# Shaping a minibinder against 5-hydroxyisourate hydrolase

A tyrosine near the C-terminus of bacterial 5-hydroxyisourate hydrolase offers a binder both a ring to lean against and groups to hydrogen-bond with. Nearby on this target lie a histidine, two leucines and a loop leading to an arginine. A 72-residue minibinder meets this surface with two helices.

Target sequence: MATATSVSTHILDTSLGRPAPGVPVELSVRPAGGADWAAHAASRTDPDGRCKDLPALPEGTTHVRLRFETESRGPFFPEVTVVFAVEPGEHYHVPLLLTPFGYSVYRGS

Starting binder sequence: HHHHNYTPAQLEEMAEETFDLIDDAQHFKANGLLGQKRRIVRHAREQLEEYAEEGDPAITRELAREINEVAQ

The predicted pose of the binder on its target:
Amino acid sequence: MATATSVSTHILDTSLGRPAPGVPVELSVRPAGGADWAAHAASRTDPDGRCKDLPALPEGTTHVRLRFETESRGPFFPEVTVVFAVEPGEHYHVPLLLTPFGYSVYRGS
Amino acid sequence: HHHHNYTPAQLEEMAEETFDLIDDAQHFKANGLLGQKRRIVRHAREQLEEYAEEGDPAITRELAREINEVAQ
Repeated sequence: MATATSVSTHILDTSLGRPAPGVPVELSVRPAGGADWAAHAASRTDPDGRCKDLPALPEGTTHVRLRFETESRGPFFPEVTVVFAVEPGEHYHVPLLLTPFGYSVYRGS
Repeated sequence: HHHHNYTPAQLEEMAEETFDLIDDAQHFKANGLLGQKRRIVRHAREQLEEYAEEGDPAITRELAREINEVAQ
């Protein structure tokens, strides 16, 4: 029985409709009670623009921070940071859909 | 038939990626960003064509239907 909480993402360059490979992604975690962010993992998007190798979150994690280093995709957004709440034992797929002057983030299916 | 010889795990990943693109396109359609939606739909169709060479025909039909729906 898997009780671990996990996160994945992908980055799509939506002006081209193509994946954004090689983008550094940093994952940080925070427990309840307002502790500081703890670095948990660093990865890069693969040729399909996905991060599938992020390790499961530590037990007690209530919030996740994804930081995308997007400078290679354009100068306006050198980084994008997304914070979201998590529940134990769930998987969160949270893509970044990026254009030169805009982006969307949502929880995928 | 071409000589790709995808494993079952690779085919599952390809179908999953196509579902992800459909979700992304639905998101843009719902927000009125139709240029972005159109580009994603084009990519989803290319991905599905690759899957269809060795993939499950029932899954291919389902994904094609979903792509066509979001493309409208």

All structures and binding effects here are inferred by computation, not observed in experiments. The binder's first helix faces that tyrosine, Tyr106, along with target His10, Leu12 and Leu97, while its second helix follows the target from Leu12 to Pro19. Each step mutates the working design, meaning the best sequence so far.

Step 1. It seems from the prediction that the Asp24 to Pro variant binds less strongly than the working design. Binder Asp24, in the first helix, hydrogen-bonds to target His10 and Tyr106 and rests against Leu12 and Leu97. The variant cannot be placed reliably on the target, plausibly because proline lacks the carboxylate and tends to disrupt helices. Asp24 stays.

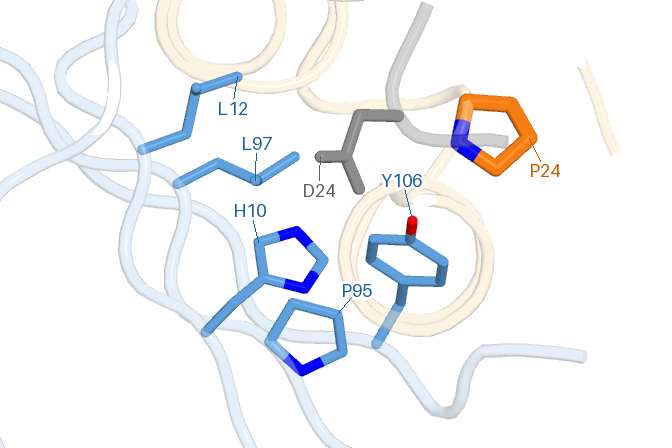
Asp24 to Pro is overlaid on the earlier pose near target His10, Leu12 and Tyr106, with the old side chain gray, the new one orange and target residues blue. Here and below, any dashes link polar atoms that lie close in one sampled model; the discussion ignores those that don't recur across predictions.

Step 2. Incorporating Glu46 to Gln is expected to leave affinity about the same. Binder Glu46, in the second helix, forms a salt bridge with target Arg18, whereas the neutral glutamine makes no lasting contact. The bridge appears dispensable in this sequence, but the mutation brings no gain and is not kept.

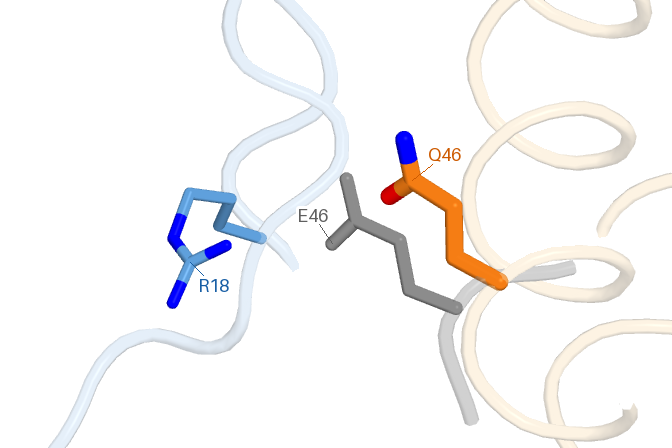
Glu46 to Gln is shown beside target Arg18.

Step 3. Grafting Asp24 to Met onto the working design loosens its predicted grip. Methionine suits a helix and could in principle meet the target's leucines, yet no dependable binding mode emerges. This points to the aspartate's hydrogen bonds with target His10 and Tyr106 as the likely loss, and Asp24 remains.

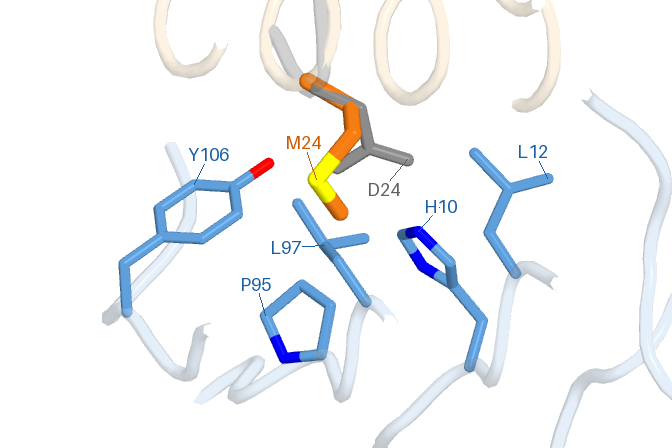
Asp24 to Met is overlaid on the earlier pose among target His10, Leu12, Leu97 and Tyr106.

Step 4. In the Glu46 to Trp variant, the binder's modelled hold is weaker. A bulky, neutral ring replaces the charged partner of target Arg18, and the binder's position becomes uncertain. Since glutamine removes the same charge harmlessly in this sequence, tryptophan's size or hydrophobicity is the likelier problem. The mutation is dropped.

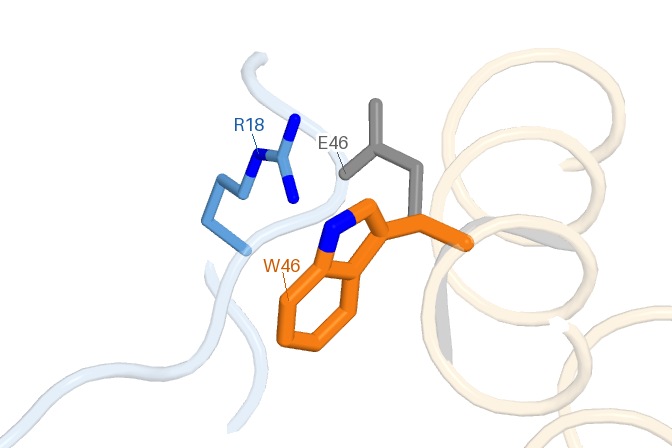
Glu46 to Trp is overlaid on the earlier pose beside target Arg18.

Step 5. The variant combining Leu21 to Ile with Ile40 to Val is predicted to bind more strongly than the working design. Both original residues touch target Leu12, one from each helix. The smaller Val40 keeps that contact, Ile21 has no consistent partner, and binder Arg39 gains a hydrogen bond to the backbone of target Thr14. The second helix may settle more comfortably against the loop, though neither mutation can be credited alone. Both are carried forward.

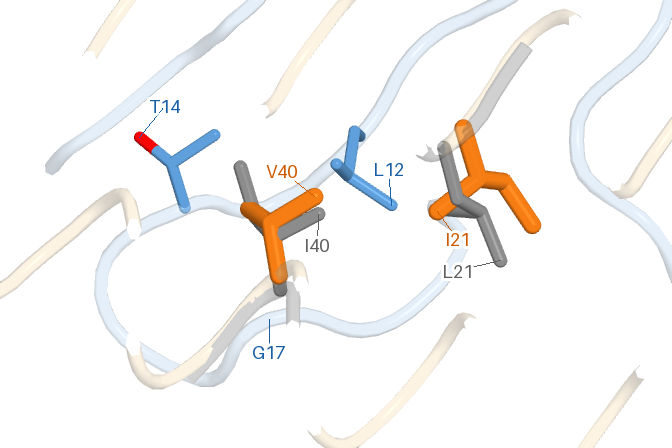
Leu21 to Ile and Ile40 to Val are shown with target Leu12, Thr14 and Gly17.

Step 6. Incorporating His27 to Val is expected to reduce affinity sharply. Binder His27, a helical turn beyond Asp24, lies against target Leu97 and Tyr106. With valine there is no trustworthy model of the complex; a short, branched side chain probably cannot stand in for the flat, polar ring. His27 is retained.

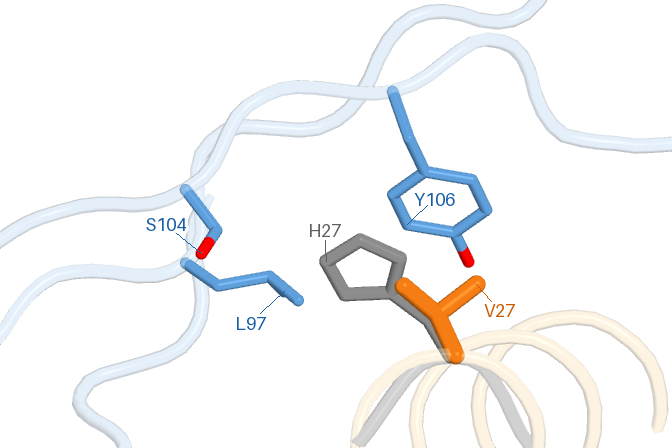
His27 to Val is overlaid on the earlier pose near target Leu97, Ser104 and Tyr106.

Step 7. Grafting Phe28 to Trp and His43 to Leu onto the working design greatly loosens its computed grip. Phe28 in the binder's first helix touches target Thr14 and Leu97, while His43 in the second touches target Gly17 and Pro19. The variant finds no convincing placement. Tryptophan may crowd its site, or leucine may cover the loop poorly, but the two effects cannot be separated. Neither mutation is kept.

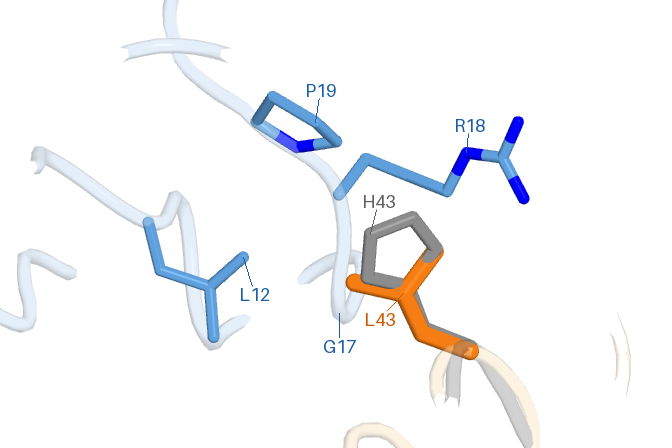
His43 to Leu is overlaid on the earlier pose near target Gly17, Arg18 and Pro19.

Step 8. In the His27 to Phe variant, the predicted hold is much weaker. Phenylalanine still offers a ring to target Leu97 and Tyr106, but the complex is no longer well defined. Together with the valine result, this suggests that histidine's particular size or polarity matters, and it stays.

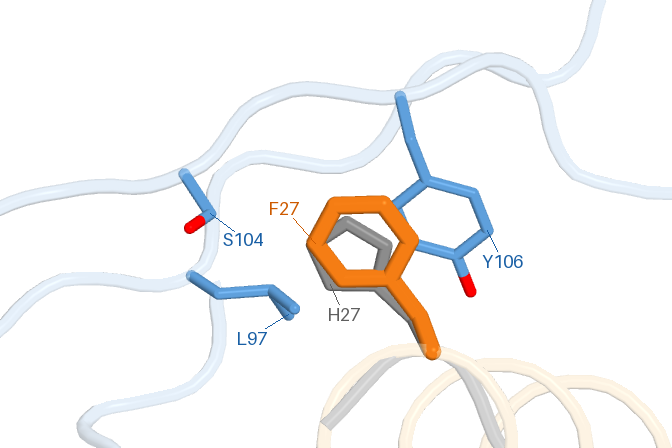
His27 to Phe is overlaid on the earlier pose near target Leu97, Ser104 and Tyr106.

Step 9. The Phe28 to Asn variant seems, by computation, to bind far less strongly than the working design. No reliable arrangement is found, and a small polar amide is presumably a poor replacement for the hydrophobic surface that phenylalanine presents to target Leu97. The mutation is set aside.

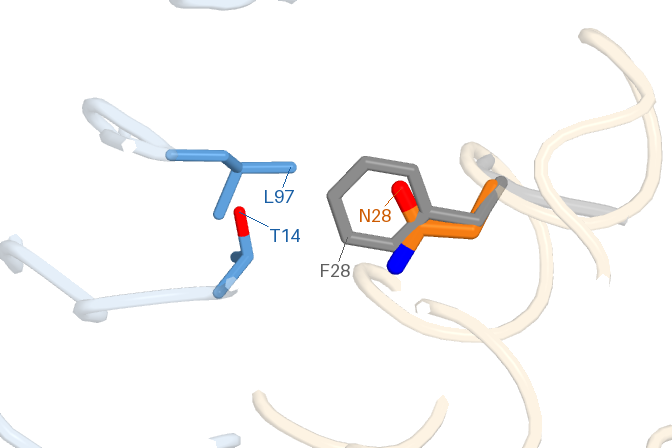
Phe28 to Asn is overlaid on the earlier pose beside target Thr14 and Leu97.

Step 10. Incorporating Glu46 to Gln, now alongside Ile21 and Val40, is predicted to reduce affinity severely. Glutamine cannot form the salt bridge to target Arg18, and this time the whole binder lacks a settled position. The contacts do not explain the difference from step 2, but tolerance in one sequence evidently need not transfer to another. Glu46 stays.

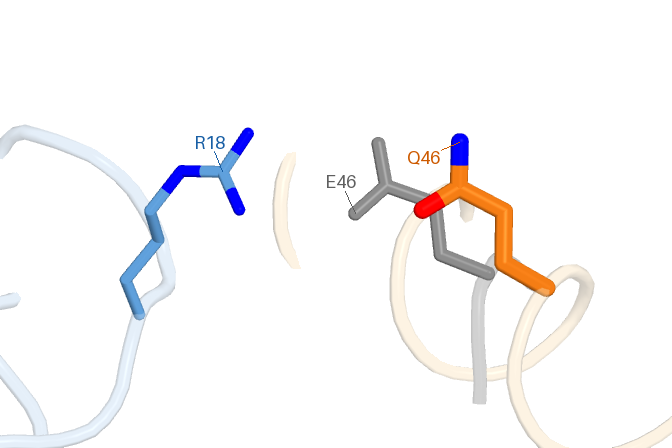
Glu46 to Gln is drawn with target Arg18.

Step 11. Grafting Asp24 to Ser and His43 to Tyr onto the working design loosens its modelled grip. The pair alters the hydrogen-bond partner of target His10 and Tyr106 as well as the ring against target Gly17 and Pro19. The resulting structure is too uncertain to interpret, and this step alone cannot assign blame. The pair is not adopted.

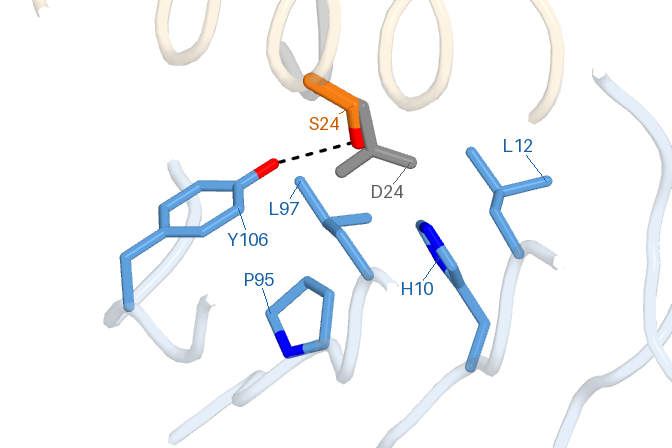
Asp24 to Ser is shown among target His10, Leu12, Leu97 and Tyr106.

Step 12. In the variant with His43 to Tyr alone, the predicted hold is much stronger. Tyrosine keeps histidine's contacts with target Gly17 and Pro19 and adds Leu12 and Arg18, so the larger ring probably covers this stretch more fully. By implication, the loss in step 11 comes from Ser24, which is shorter than aspartate and uncharged. Tyr43 joins the working design.

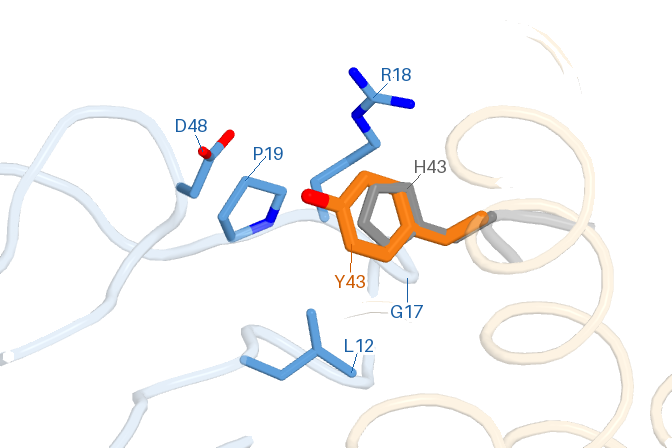
His43 to Tyr is shown with target Leu12, Gly17, Arg18 and Pro19.

Step 13. It seems from the modelling that the Phe28 to Leu variant binds far more strongly than the working design. Leucine gives up target Thr14 but still meets Leu97. Elsewhere, binder Asp24, Gln36 and Val40 gain packing against target Leu12, Thr99 and Thr14, respectively. A smaller side chain that remains hydrophobic may let both helices seat more closely. Leu28 is carried forward.

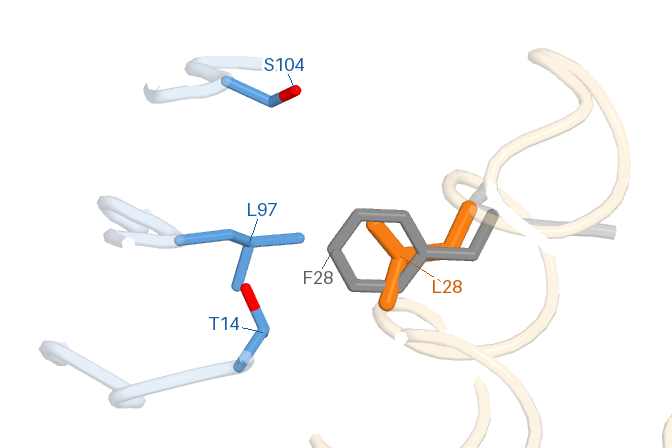
Phe28 to Leu is shown with target Thr14, Leu97 and Ser104.

Step 14. Incorporating Glu46 to Asp is not expected to alter affinity appreciably. The shorter aspartate only grazes target Arg18, where glutamate makes a salt bridge. Read with step 10, this suggests that negative charge matters more than exact bridge geometry in these later sequences. The working design keeps Glu46.

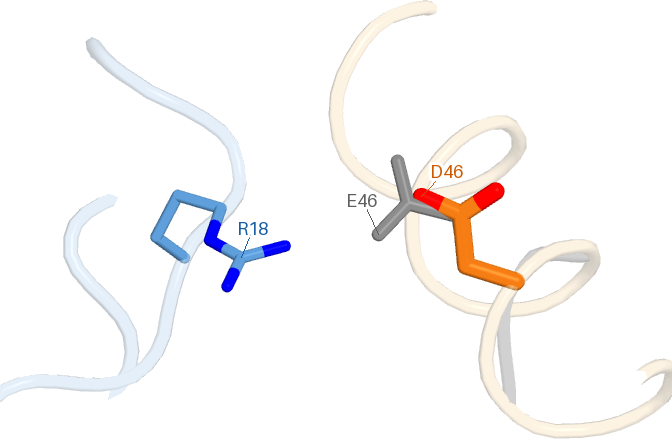
Glu46 to Asp is shown beside target Arg18.

Step 15. Grafting Gln36 to Ser onto the working design drastically loosens its predicted grip. Binder Gln36, in the second helix, hydrogen-bonds to target Thr14 and nestles against both Thr14 and Thr99. Serine is probably too short to do the same, although the variant yields no credible complex in which to check. Gln36 remains.

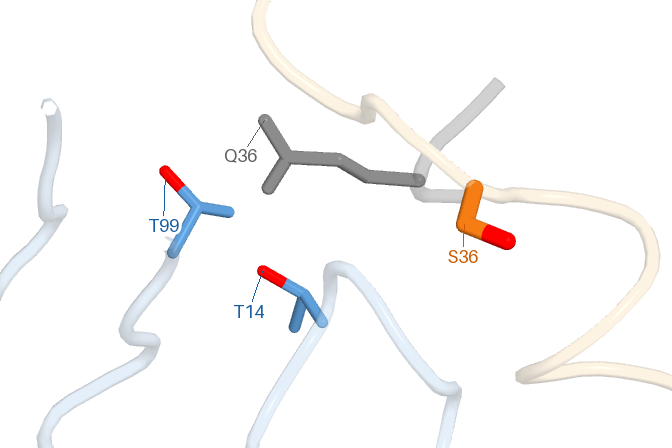
Gln36 to Ser is overlaid on the earlier pose near target Thr14 and Thr99.

Step 16. In the Tyr43 to Gln variant, the computed hold is much weaker. Glutamine hydrogen-bonds to target Arg18 but gives up the ring's packing across Leu12, Gly17, Arg18 and Pro19. Binder Arg42 also ends up near the like-charged target Arg18. The hydrogen bond apparently cannot repay these costs, so Tyr43 stays.

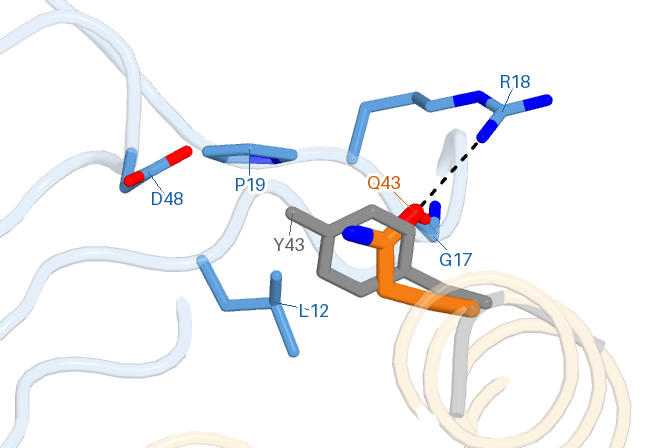
Tyr43 to Gln is shown with target Leu12, Gly17, Arg18 and Pro19.

The best design overall is the one from step 13, carrying Leu21 to Ile, Phe28 to Leu, Ile40 to Val and His43 to Tyr. It is predicted to bind far better than the start, and its interface is modelled with confidence.

Final binder sequence: HHHHNYTPAQLEEMAEETFDIIDDAQHLKANGLLGQKRRVVRYAREQLEEYAEEGDPAITRELAREINEVAQ

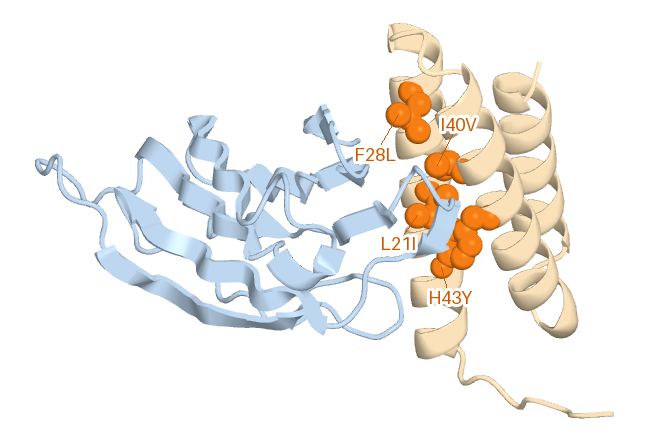
The final complex shows the target in pale blue and the binder in pale orange, with side chains that differ from the start as orange spheres.

On the binder's first helix, the predictions favor Asp24 for hydrogen bonds to target His10 and Tyr106, His27 against that tyrosine, and a medium-sized hydrophobic residue, Leu28, against target Leu97. Ile21 and Val40, favored as a pair, both touch target Leu12 in the final model. Binder Glu13 forms a salt bridge with target Lys52, as binder Glu17 and Asp20 do with target Arg50, though no step tests these.

On the second helix, the predictions favor the long, polar Gln36 at target Thr14 and Thr99, the broad ring of Tyr43 across target Leu12 and Gly17 to Pro19, and an acidic residue at position 46 near target Arg18. They argue against replacing binder Asp24 or His27, putting a small polar residue at 28, shortening 36, removing the ring at 43, or placing a bulky aromatic residue at 46.